Fitting a nanobody to a helix and its neighboring loops on Syd

The site on Syd, a SecY-interacting protein from Eubacteriales, mixes greasy side chains with charged and polar ones along a helix and nearby loops. A binder must cover the former without stranding the latter away from water. Every structure and outcome here is a prediction, and real binding may differ.

Target: MSMKEAFDAFFEEMTQNWLQKRGIPPQAPCNEKRRPTGLFLLETLNDKGYAQWSPKEQESKVDFKEIENKLGFSIHPQIKEFLSTYWFLPLDGIIHTTSGEVELRLSGLTMYTNIEERIKSSFNSEGTHYLTDHKYFLIGTFCSIGGDDSFLVQVNNDTGEVTAVEVMDKVSIKLANSIEELLRNMKGIW

Starting nanobody: QVQLQESGGGLVQPGGSLRLSCAASGSSISTAVVGWYRQAPGKQREPVAISFPSGTLYYAEPVKGRFTISRDNAQNKVYLQMNSLKPEDTAVYYCWLLNIGKVLYSWGQGTQVTVSS

Folding the sequences together gives this model.
């Protein structure tokens, strides 16, 4: 299954949930004047500052060879696909594990994102505990397991494995074998 | 820009049937979420039936078993077959489209459905 197919399935399920429970497509807090994203349906802005939004397929190709040359290391194909398929706001979802429900938020990728800078910041995140020598890519800024919300979501750059990592002790809990599998297993909230 | 044009509304007796049509132009519906909302007097607009690109269908509880949504991707049209109509179904019915992946959505102008003796 391709990354695009995994995104398409996730976005469709998220939209189904929102329509069923709220009668509208997904909405989020909207601040396009200060932090433009390019993804909001601005005519839907309500009196509480929320507007409906939708992801957008990327049309331009990202030159990962140039980025890898500048950075001096290779980037896992799953990470490249994740960064080059859609523009989207942060993705909230739930997955089921043997330890129970896991609630997580994957970081967004807006139309104004500098992809090279996103790659740099995500490989150098404090959430990976130590300098990782480019081994881990931070993909999610929030993860709650059993009510414990001290976890982040990272991707192993060598294997593509997705894990929840506890910030202080680097305790690692496997969430998926790949980003594509993670998206297929996530159920969009609302 | 996508344009949506509804047709097929009108006055019908309780127990009757109507078939609404929506013609889309400016974008293909094959990859879009399409469907029907309605707005009764004094009420908020609510979803009635939605067709997803995957083939998944959604129906609001009050219309399950009575209404059938279908799409014709080749002709770029969406249909709502409404059977066993009740006075509670009286509303303006709107065709609606959301193209996930293109930040594109649109409403039709609406077609009145009145179910009355």
């Amino acid at each position: 299954m391709s990354m695009k197919e995994a995104f398409d399935a996730f976005f469709e399920e998220m939209t189904q949930n929102w329509l069923q429970k709220r009668g509208i497509p997904p909405q989020a807090p909207c601040n396009e004047k200060r932090r433009p994203t390019g993804l909001f349906l601005l005519e839907t802005l309500n009196d509480k500052g929320y507007a409906q939004w939708s992801p957008k397929e990327q049309e331009s190709k990202v030159d990962f060879k140039e980025i890898e040359n500048k950075l001096g290391f290779s980037i896992h194909p799953q990470i490249k696909e994740f960064l080059s398929t859609y523009w989207f706001l942060p993705l909230d979802g739930i997955i089921h594990t043997t330890s129970g429900e896991v609630e997580l938020r994957l970081s967004g990728l807006t139309m104004y994102t500098n992809i090279e800078e996103r790659i740099k910041s995500s490989f150098n995140s404090e959430g990976t505990h130590y300098l990782t020598d480019h081994k881990y890519f931070l993909i999610g800024t929030f993860c709650s397991i059993g009510g414990d919300d001290s976890f982040l979501v990272q991707v192993n750059n060598d294997t593509g494995e997705v894990t929840a990592v506890e910030v202080m002790d680097k305790v690692s809990i496997k969430l998926a074998n790949s980003i594509e599998e993670l998206l297929r297993n996530m159920k969009g909230i609302w | 820009q996508v344009q949506l044009q509804e047709s097929g509304g009108g006055l019908v007796q309780p127990g009757g049937s109507l078939r609404l049509s929506c013609a889309a132009s400016g974008s293909s519906i094959s990859t879009a979420v399409v469907g029907w909302y309605r707005q009764a007097p004094g009420k908020q607009r609510e979803p009635v039936a939605i067709s997803f690109p995957s083939g998944t269908l959604y129906y609001a509880e009050p219309v399950k078993g009575r209404f059938t949504i279908s799409r014709d991707n080749a002709q770029n049209k969406v249909y709502l077959q409404m059977n066993s109509l009740k006075p509670e179904d009286t509303a303006v019915y709107y065709c609606w489209l959301l193209n996930i992946g293109k930040v594109l959505y649109s409403w039709g102008q609406g077609t009145q459905v009145t179910v009355s003796s």

Numbering is sequential along each chain, not an antibody scheme. Initially, the nanobody's CDR2 lies on the target helix from Glu12 to Gln20, while CDR3 reaches target Phe11 and the loops bearing Pro25, Leu41 and Pro55. Each round edits the template, the best nanobody so far.

Round 1 makes F52Y and Y58F in CDR2. Phe52 rests on target Glu12, Thr15, Gln16 and Leu19, and Tyr58 on target Gln20. Set against the template, the variant's predicted binding is superior, and it becomes the template. Both rings keep their partners except Thr15, and binder Lys102 gains a salt bridge to target Glu57. A hydroxyl may suit the polar surroundings of position 52, but neither edit is tested alone.

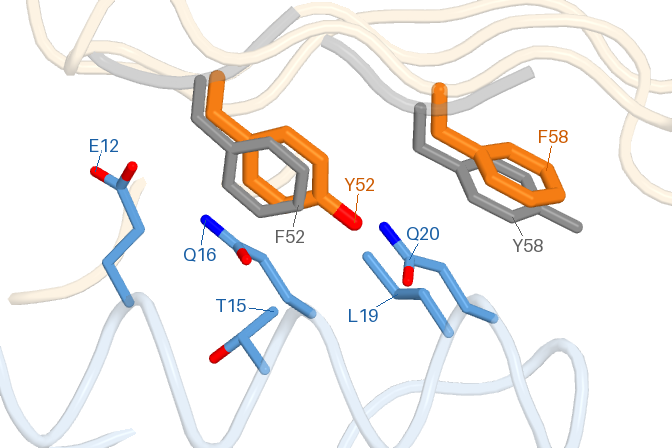
F52Y and Y58F beside target Glu12, Gln16, Leu19 and Gln20, with old side chains gray, new ones orange and target residues blue. The close-ups each come from a single predicted structure, whose polar contacts are dashed; the text counts only contacts that most of the models share.

Round 2 makes L98M and Y105F in CDR3, where both old residues contact target Pro25 and Leu41. The variant is expected to bind worse. Phe105 keeps its contacts, but Met98 trades Leu41 for target Thr15, and the Lys102 salt bridge disappears. Branched leucine may fit between these loops better than flexible methionine.

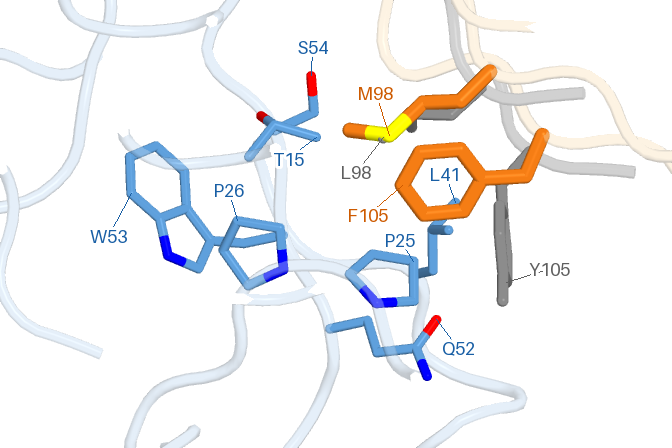
Y105F and L98M near target Thr15, Pro25 and Leu41.

Round 3 combines Y52F and F58Y, restoring the original rings on the helix, with N99F and Y105L. Asn99 grazes target Ser54, and Tyr105 covers target Pro25 and Leu41. The predicted effect on binding is unfavorable. Leu105 trades Pro25 for target Glu43, and framework Tyr37 loses its hydrogen bond to the target's Gly23 backbone. The result agrees with round 1, though the CDR3 edits may contribute.

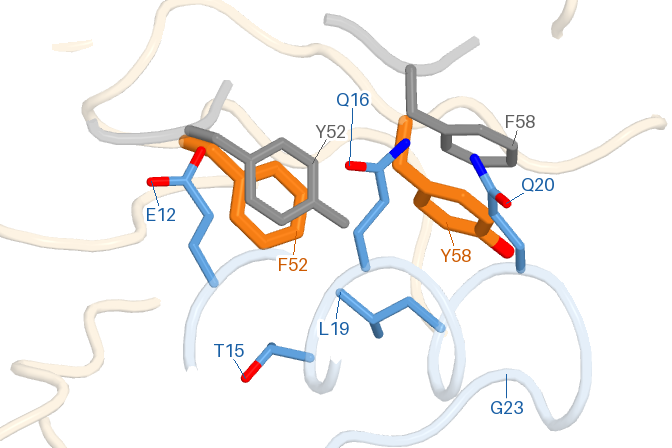
Y52F and F58Y along target Glu12, Gln16, Leu19 and Gln20.

Round 4 makes F58Y, W96I and I100R. On the target, Phe58 touches Gln20, Trp96 touches Leu19, and Ile100 sits against Phe11, Thr15 and Pro55. The variant is predicted to lower affinity sharply, and no reliable pose emerges. Placing a charge in a largely nonpolar niche is plausibly costly, as is shrinking the tryptophan.

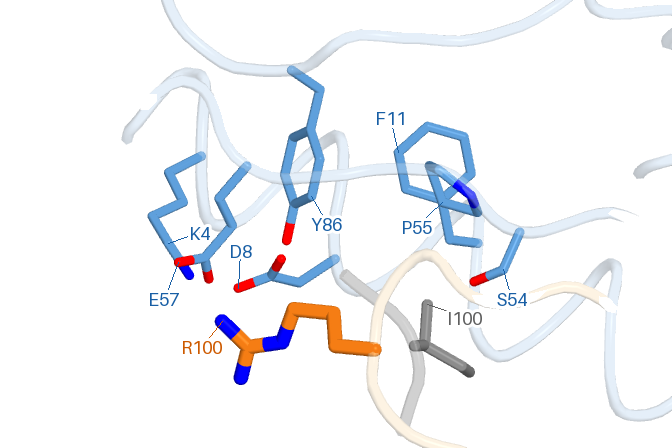
I100R, laid onto the template's pose, near target Asp8, Phe11 and Pro55.

Round 5 pairs S54N with I100T. Binder Ser54 hydrogen bonds to target Glu12, and Ile100 occupies the niche beside target Phe11. Predicted binding is far inferior to the template's, and the model cannot place the variant confidently. Threonine offers less hydrocarbon than isoleucine, and asparagine may disturb the serine's bonding geometry.

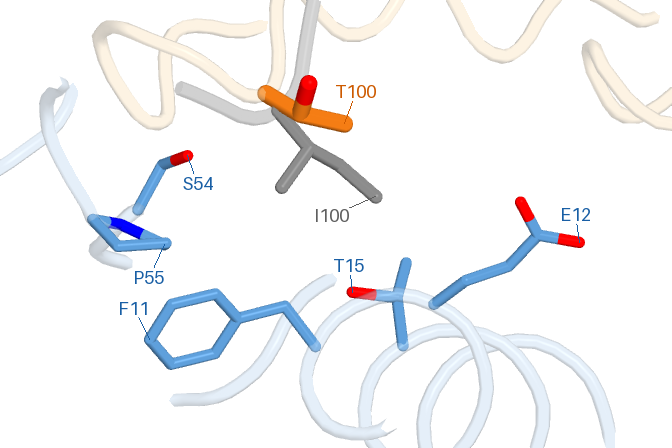
I100T, laid onto the template's pose, near target Phe11, Thr15 and Pro55.

Round 6 makes V33I in CDR1, with N99F, V103A and Y105Q. On the target, Val33 grazes Leu19, Asn99 grazes Ser54, Val103 contacts Leu39 and Lys56, and Tyr105 covers Pro25 and Leu41. This variant is expected to bind better, and all four edits carry forward. Ile33 reaches target Thr15, Gln105 retains Leu41, and Phe99 stays peripheral. Ala103 settles against target Ser54 and forms a backbone hydrogen bond with target Pro55, perhaps because a smaller side chain lets the main chains approach. The Lys102 salt bridge is lost, so it appears dispensable.

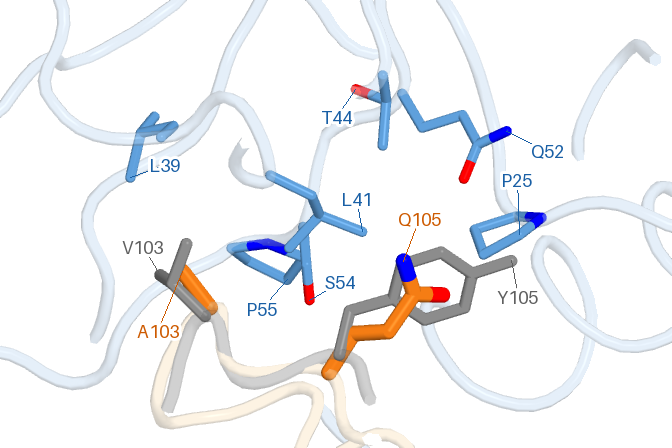
V103A and Y105Q near target Leu39, Leu41, Ser54 and Pro55.

Round 7 makes L98G, F99S, K102R and L104I. Leu98 contacts target Pro25 and Leu41, while the others only brush the target loops. The computed effect on binding is strongly unfavorable, with no dependable pose. Glycine removes the leucine's packing and loosens the backbone, making it the likeliest, though unproven, cause.

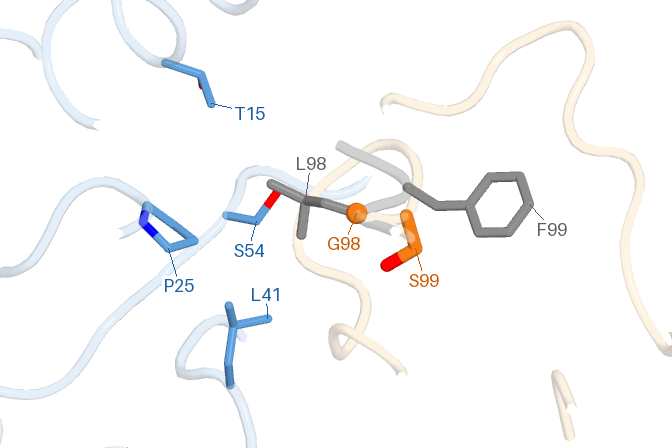
L98G and F99S, laid onto the template's pose, near target Pro25, Leu41 and Ser54.

Round 8 makes T56N and A103Y. Thr56 skims target Glu12 and Gln16, and Ala103 lies against target Ser54 and Pro55. Predicted affinity falls steeply. Asn56 remains marginal, while Tyr103 packs on target Leu39, Phe40 and Leu41 and hydrogen bonds to the Phe40 backbone. The bond to Pro55 is gone, suggesting that new side-chain contacts do not repay lost backbone pairing.

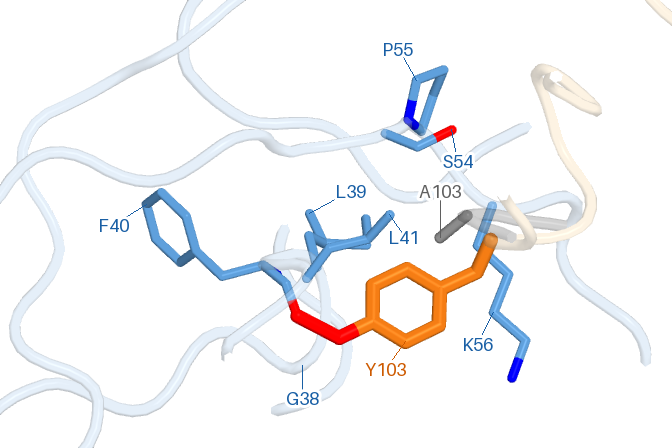
A103Y among target Leu39, Phe40, Leu41 and Pro55.

Round 9 makes F58M, L98M, G101L and K102N. Phe58 touches target Gln20, Leu98 spans target Pro25 and Leu41, Gly101 pairs with the target's Glu57 backbone, and Lys102 makes only glancing contact. Against the template, modelled binding is far inferior. The nanobody adopts a different pose, with Met98 on target Leu138, Thr141 and Leu152. A side chain at 101 may obstruct the original backbone pairing.

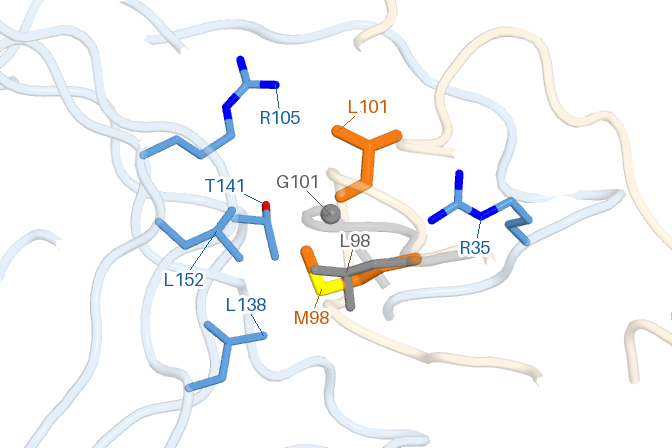
L98M and G101L near target Arg35, Arg105, Leu138, Thr141 and Leu152, with the template laid onto the variant's pose.

Round 10 makes L98G, I100Y, G101N and L104F. These replace the leucine on target Pro25 and Leu41, the isoleucine on target Phe11 and Pro55, the glycine paired with target Glu57, and a peripheral leucine. The variant is expected to bind much worse. Gly98 has no stable contact, Tyr100 leaves Pro55 to lie along the target helix, and Asn101 meets target Tyr86. Positions 101 and 103 both lose their backbone pairing, so bulk at the loop tip probably displaces it.

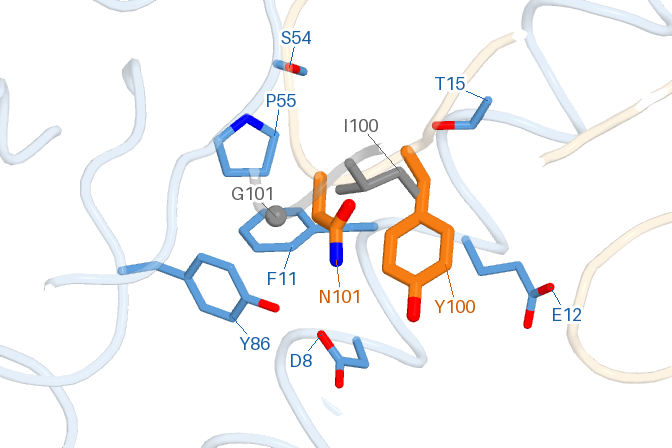
I100Y and G101N near target Asp8, Phe11, Pro55 and Tyr86.

Round 11 makes Y52V, P53W and F58I. Tyr52 covers target Glu12, Gln16 and Leu19, Pro53 skims Glu12, and Phe58 rests on target Gln20. The predicted effect is strongly unfavorable. Trp53 packs on Glu12 and Ile58 retains Gln20, but Val52 no longer reaches Leu19, and binder Ala103 loses its backbone bond. Flat rings may cover this helix better than short, branched side chains.

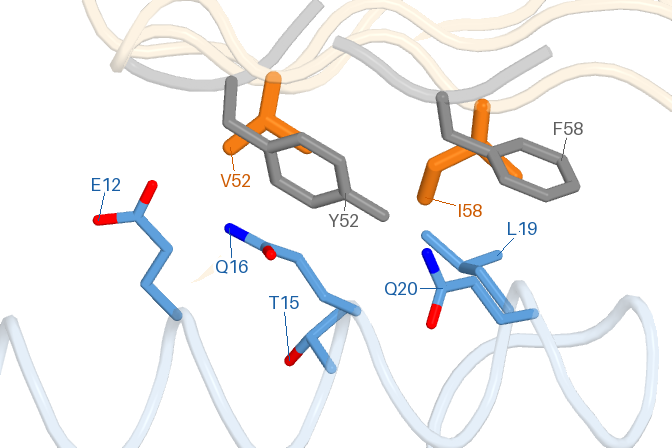
Y52V and F58I beside target Glu12, Gln16, Leu19 and Gln20.

Round 12 makes Y52H, L98A, F99R and A103P. Tyr52 lies on the target helix, Leu98 on target Pro25 and Leu41, Phe99 near target Ser54, and Ala103 against target Pro55. The variant is modelled as severely lowering affinity, and its placement is uncertain. Proline lacks the amide hydrogen that backbone pairing can require, and alanine gives up leucine's reach, so several causes are plausible.

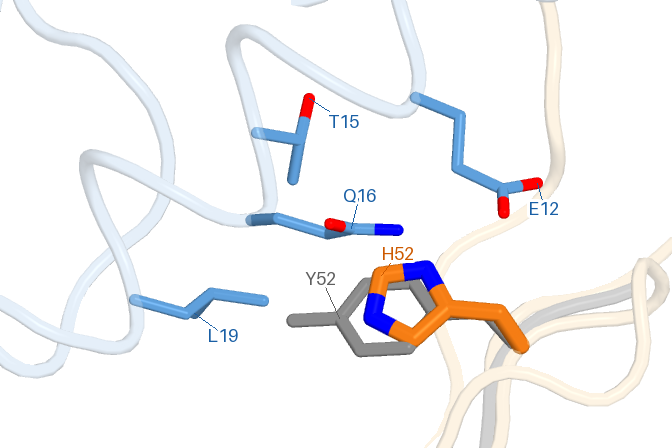
Y52H, laid onto the template's pose, beside target Glu12, Thr15, Gln16 and Leu19.

Round 13 makes Y52F, S54T, L98Y and A103Q. Tyr52 and binder Ser54 engage the helix around target Glu12, Leu98 covers target Pro25 and Leu41, and Ala103 pairs with target Pro55. Predicted binding is inferior to the template's. Thr54 preserves the Glu12 hydrogen bond, but Phe52 loses target Leu19 and Tyr98 turns to target Ser54. Gln103 bonds to the target backbone at Gly38, Leu39 and Ser54 instead of Pro55. These polar gains apparently cannot replace the original fit.

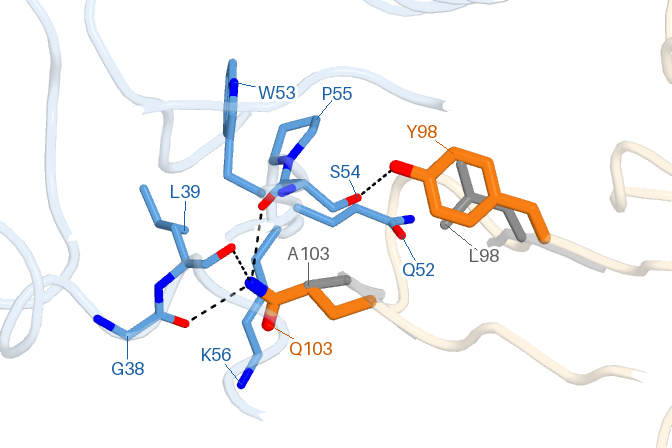
A103Q and L98Y near target Gly38, Leu39, Ser54 and Pro55.

Round 14 makes T31K in CDR1, with P53A and T56D in CDR2. Thr31 has no steady partner, Pro53 skims target Glu12, and Thr56 skims Glu12 and target Gln16. The variant is expected to bind better and becomes the template. Lys31 and Ala53 make no lasting contact, and Asp56 only brushes Gln16. Binder Ile33 shifts from target Thr15 to Leu19, and Tyr52 leaves Glu12. The contacts do not explain the gain.

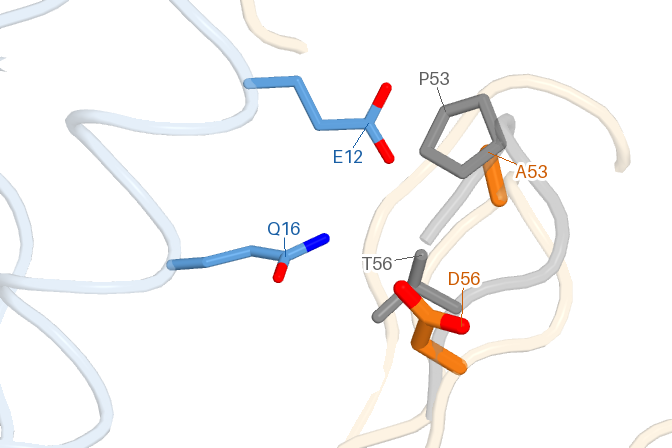
T56D and P53A near target Glu12 and Gln16.

Round 15 makes Y52I, I100H and Q105K. On the target, Tyr52 covers Gln16 and Leu19, Ile100 contacts Phe11, Thr15 and Pro55, and Gln105 touches Leu41. The computed effect on binding is strongly unfavorable, and no trustworthy pose results. Polar histidine probably suits the niche poorly, although the other edits may share the cost.

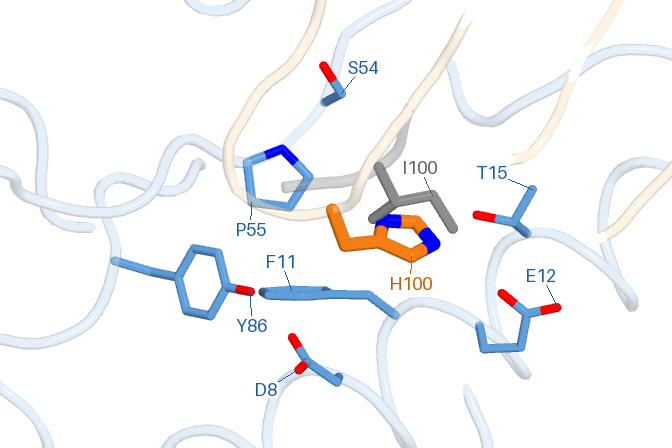
I100H near target Phe11, Thr15 and Pro55.

The best design is that of round 14, carrying T31K, V33I, F52Y, P53A, T56D, Y58F, N99F, V103A and Y105Q. Its interface is confidently modelled, and its predicted binding is far better than the starting nanobody's.

Final nanobody: QVQLQESGGGLVQPGGSLRLSCAASGSSISKAIVGWYRQAPGKQREPVAISYASGDLFYAEPVKGRFTISRDNAQNKVYLQMNSLKPEDTAVYYCWLLFIGKALQSWGQGTQVTVSS

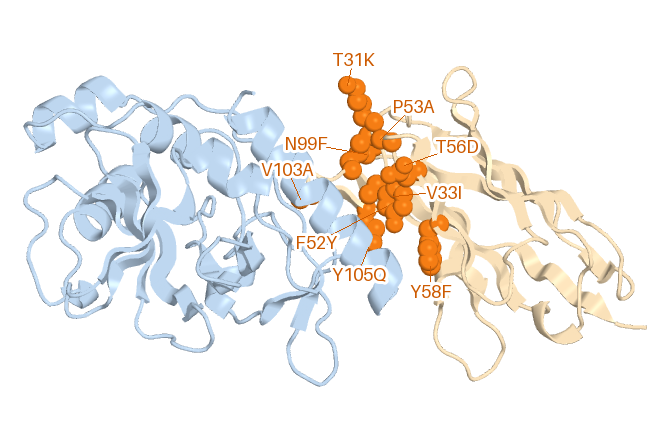
The final complex, with the target pale blue, the binder pale orange and side chains that differ from the start as orange spheres.

Because the edits come in groups, individual preferences remain inferences. Along the helix, the predictions favor binder Ile33, Ile50, Tyr52 and Trp96 around target Leu19, Phe58 on target Gln20, and a small hydroxyl at 54 for target Glu12. Framework Tyr37 and Pro47 meet target Gly23. In CDR3, they favor medium aliphatic side chains: Leu98 on target Pro25 and Leu41, and Ile100 against target Phe11, Thr15 and Pro55. Small Gly101 and Ala103 allow backbone pairing with target Pro55 and Glu57, while glutamine suffices at 105. They disfavor charge, polarity or rings at 100, replacing Leu98, removing the rings at 52 and 58, and bulk at 101 or 103, even when it adds contacts.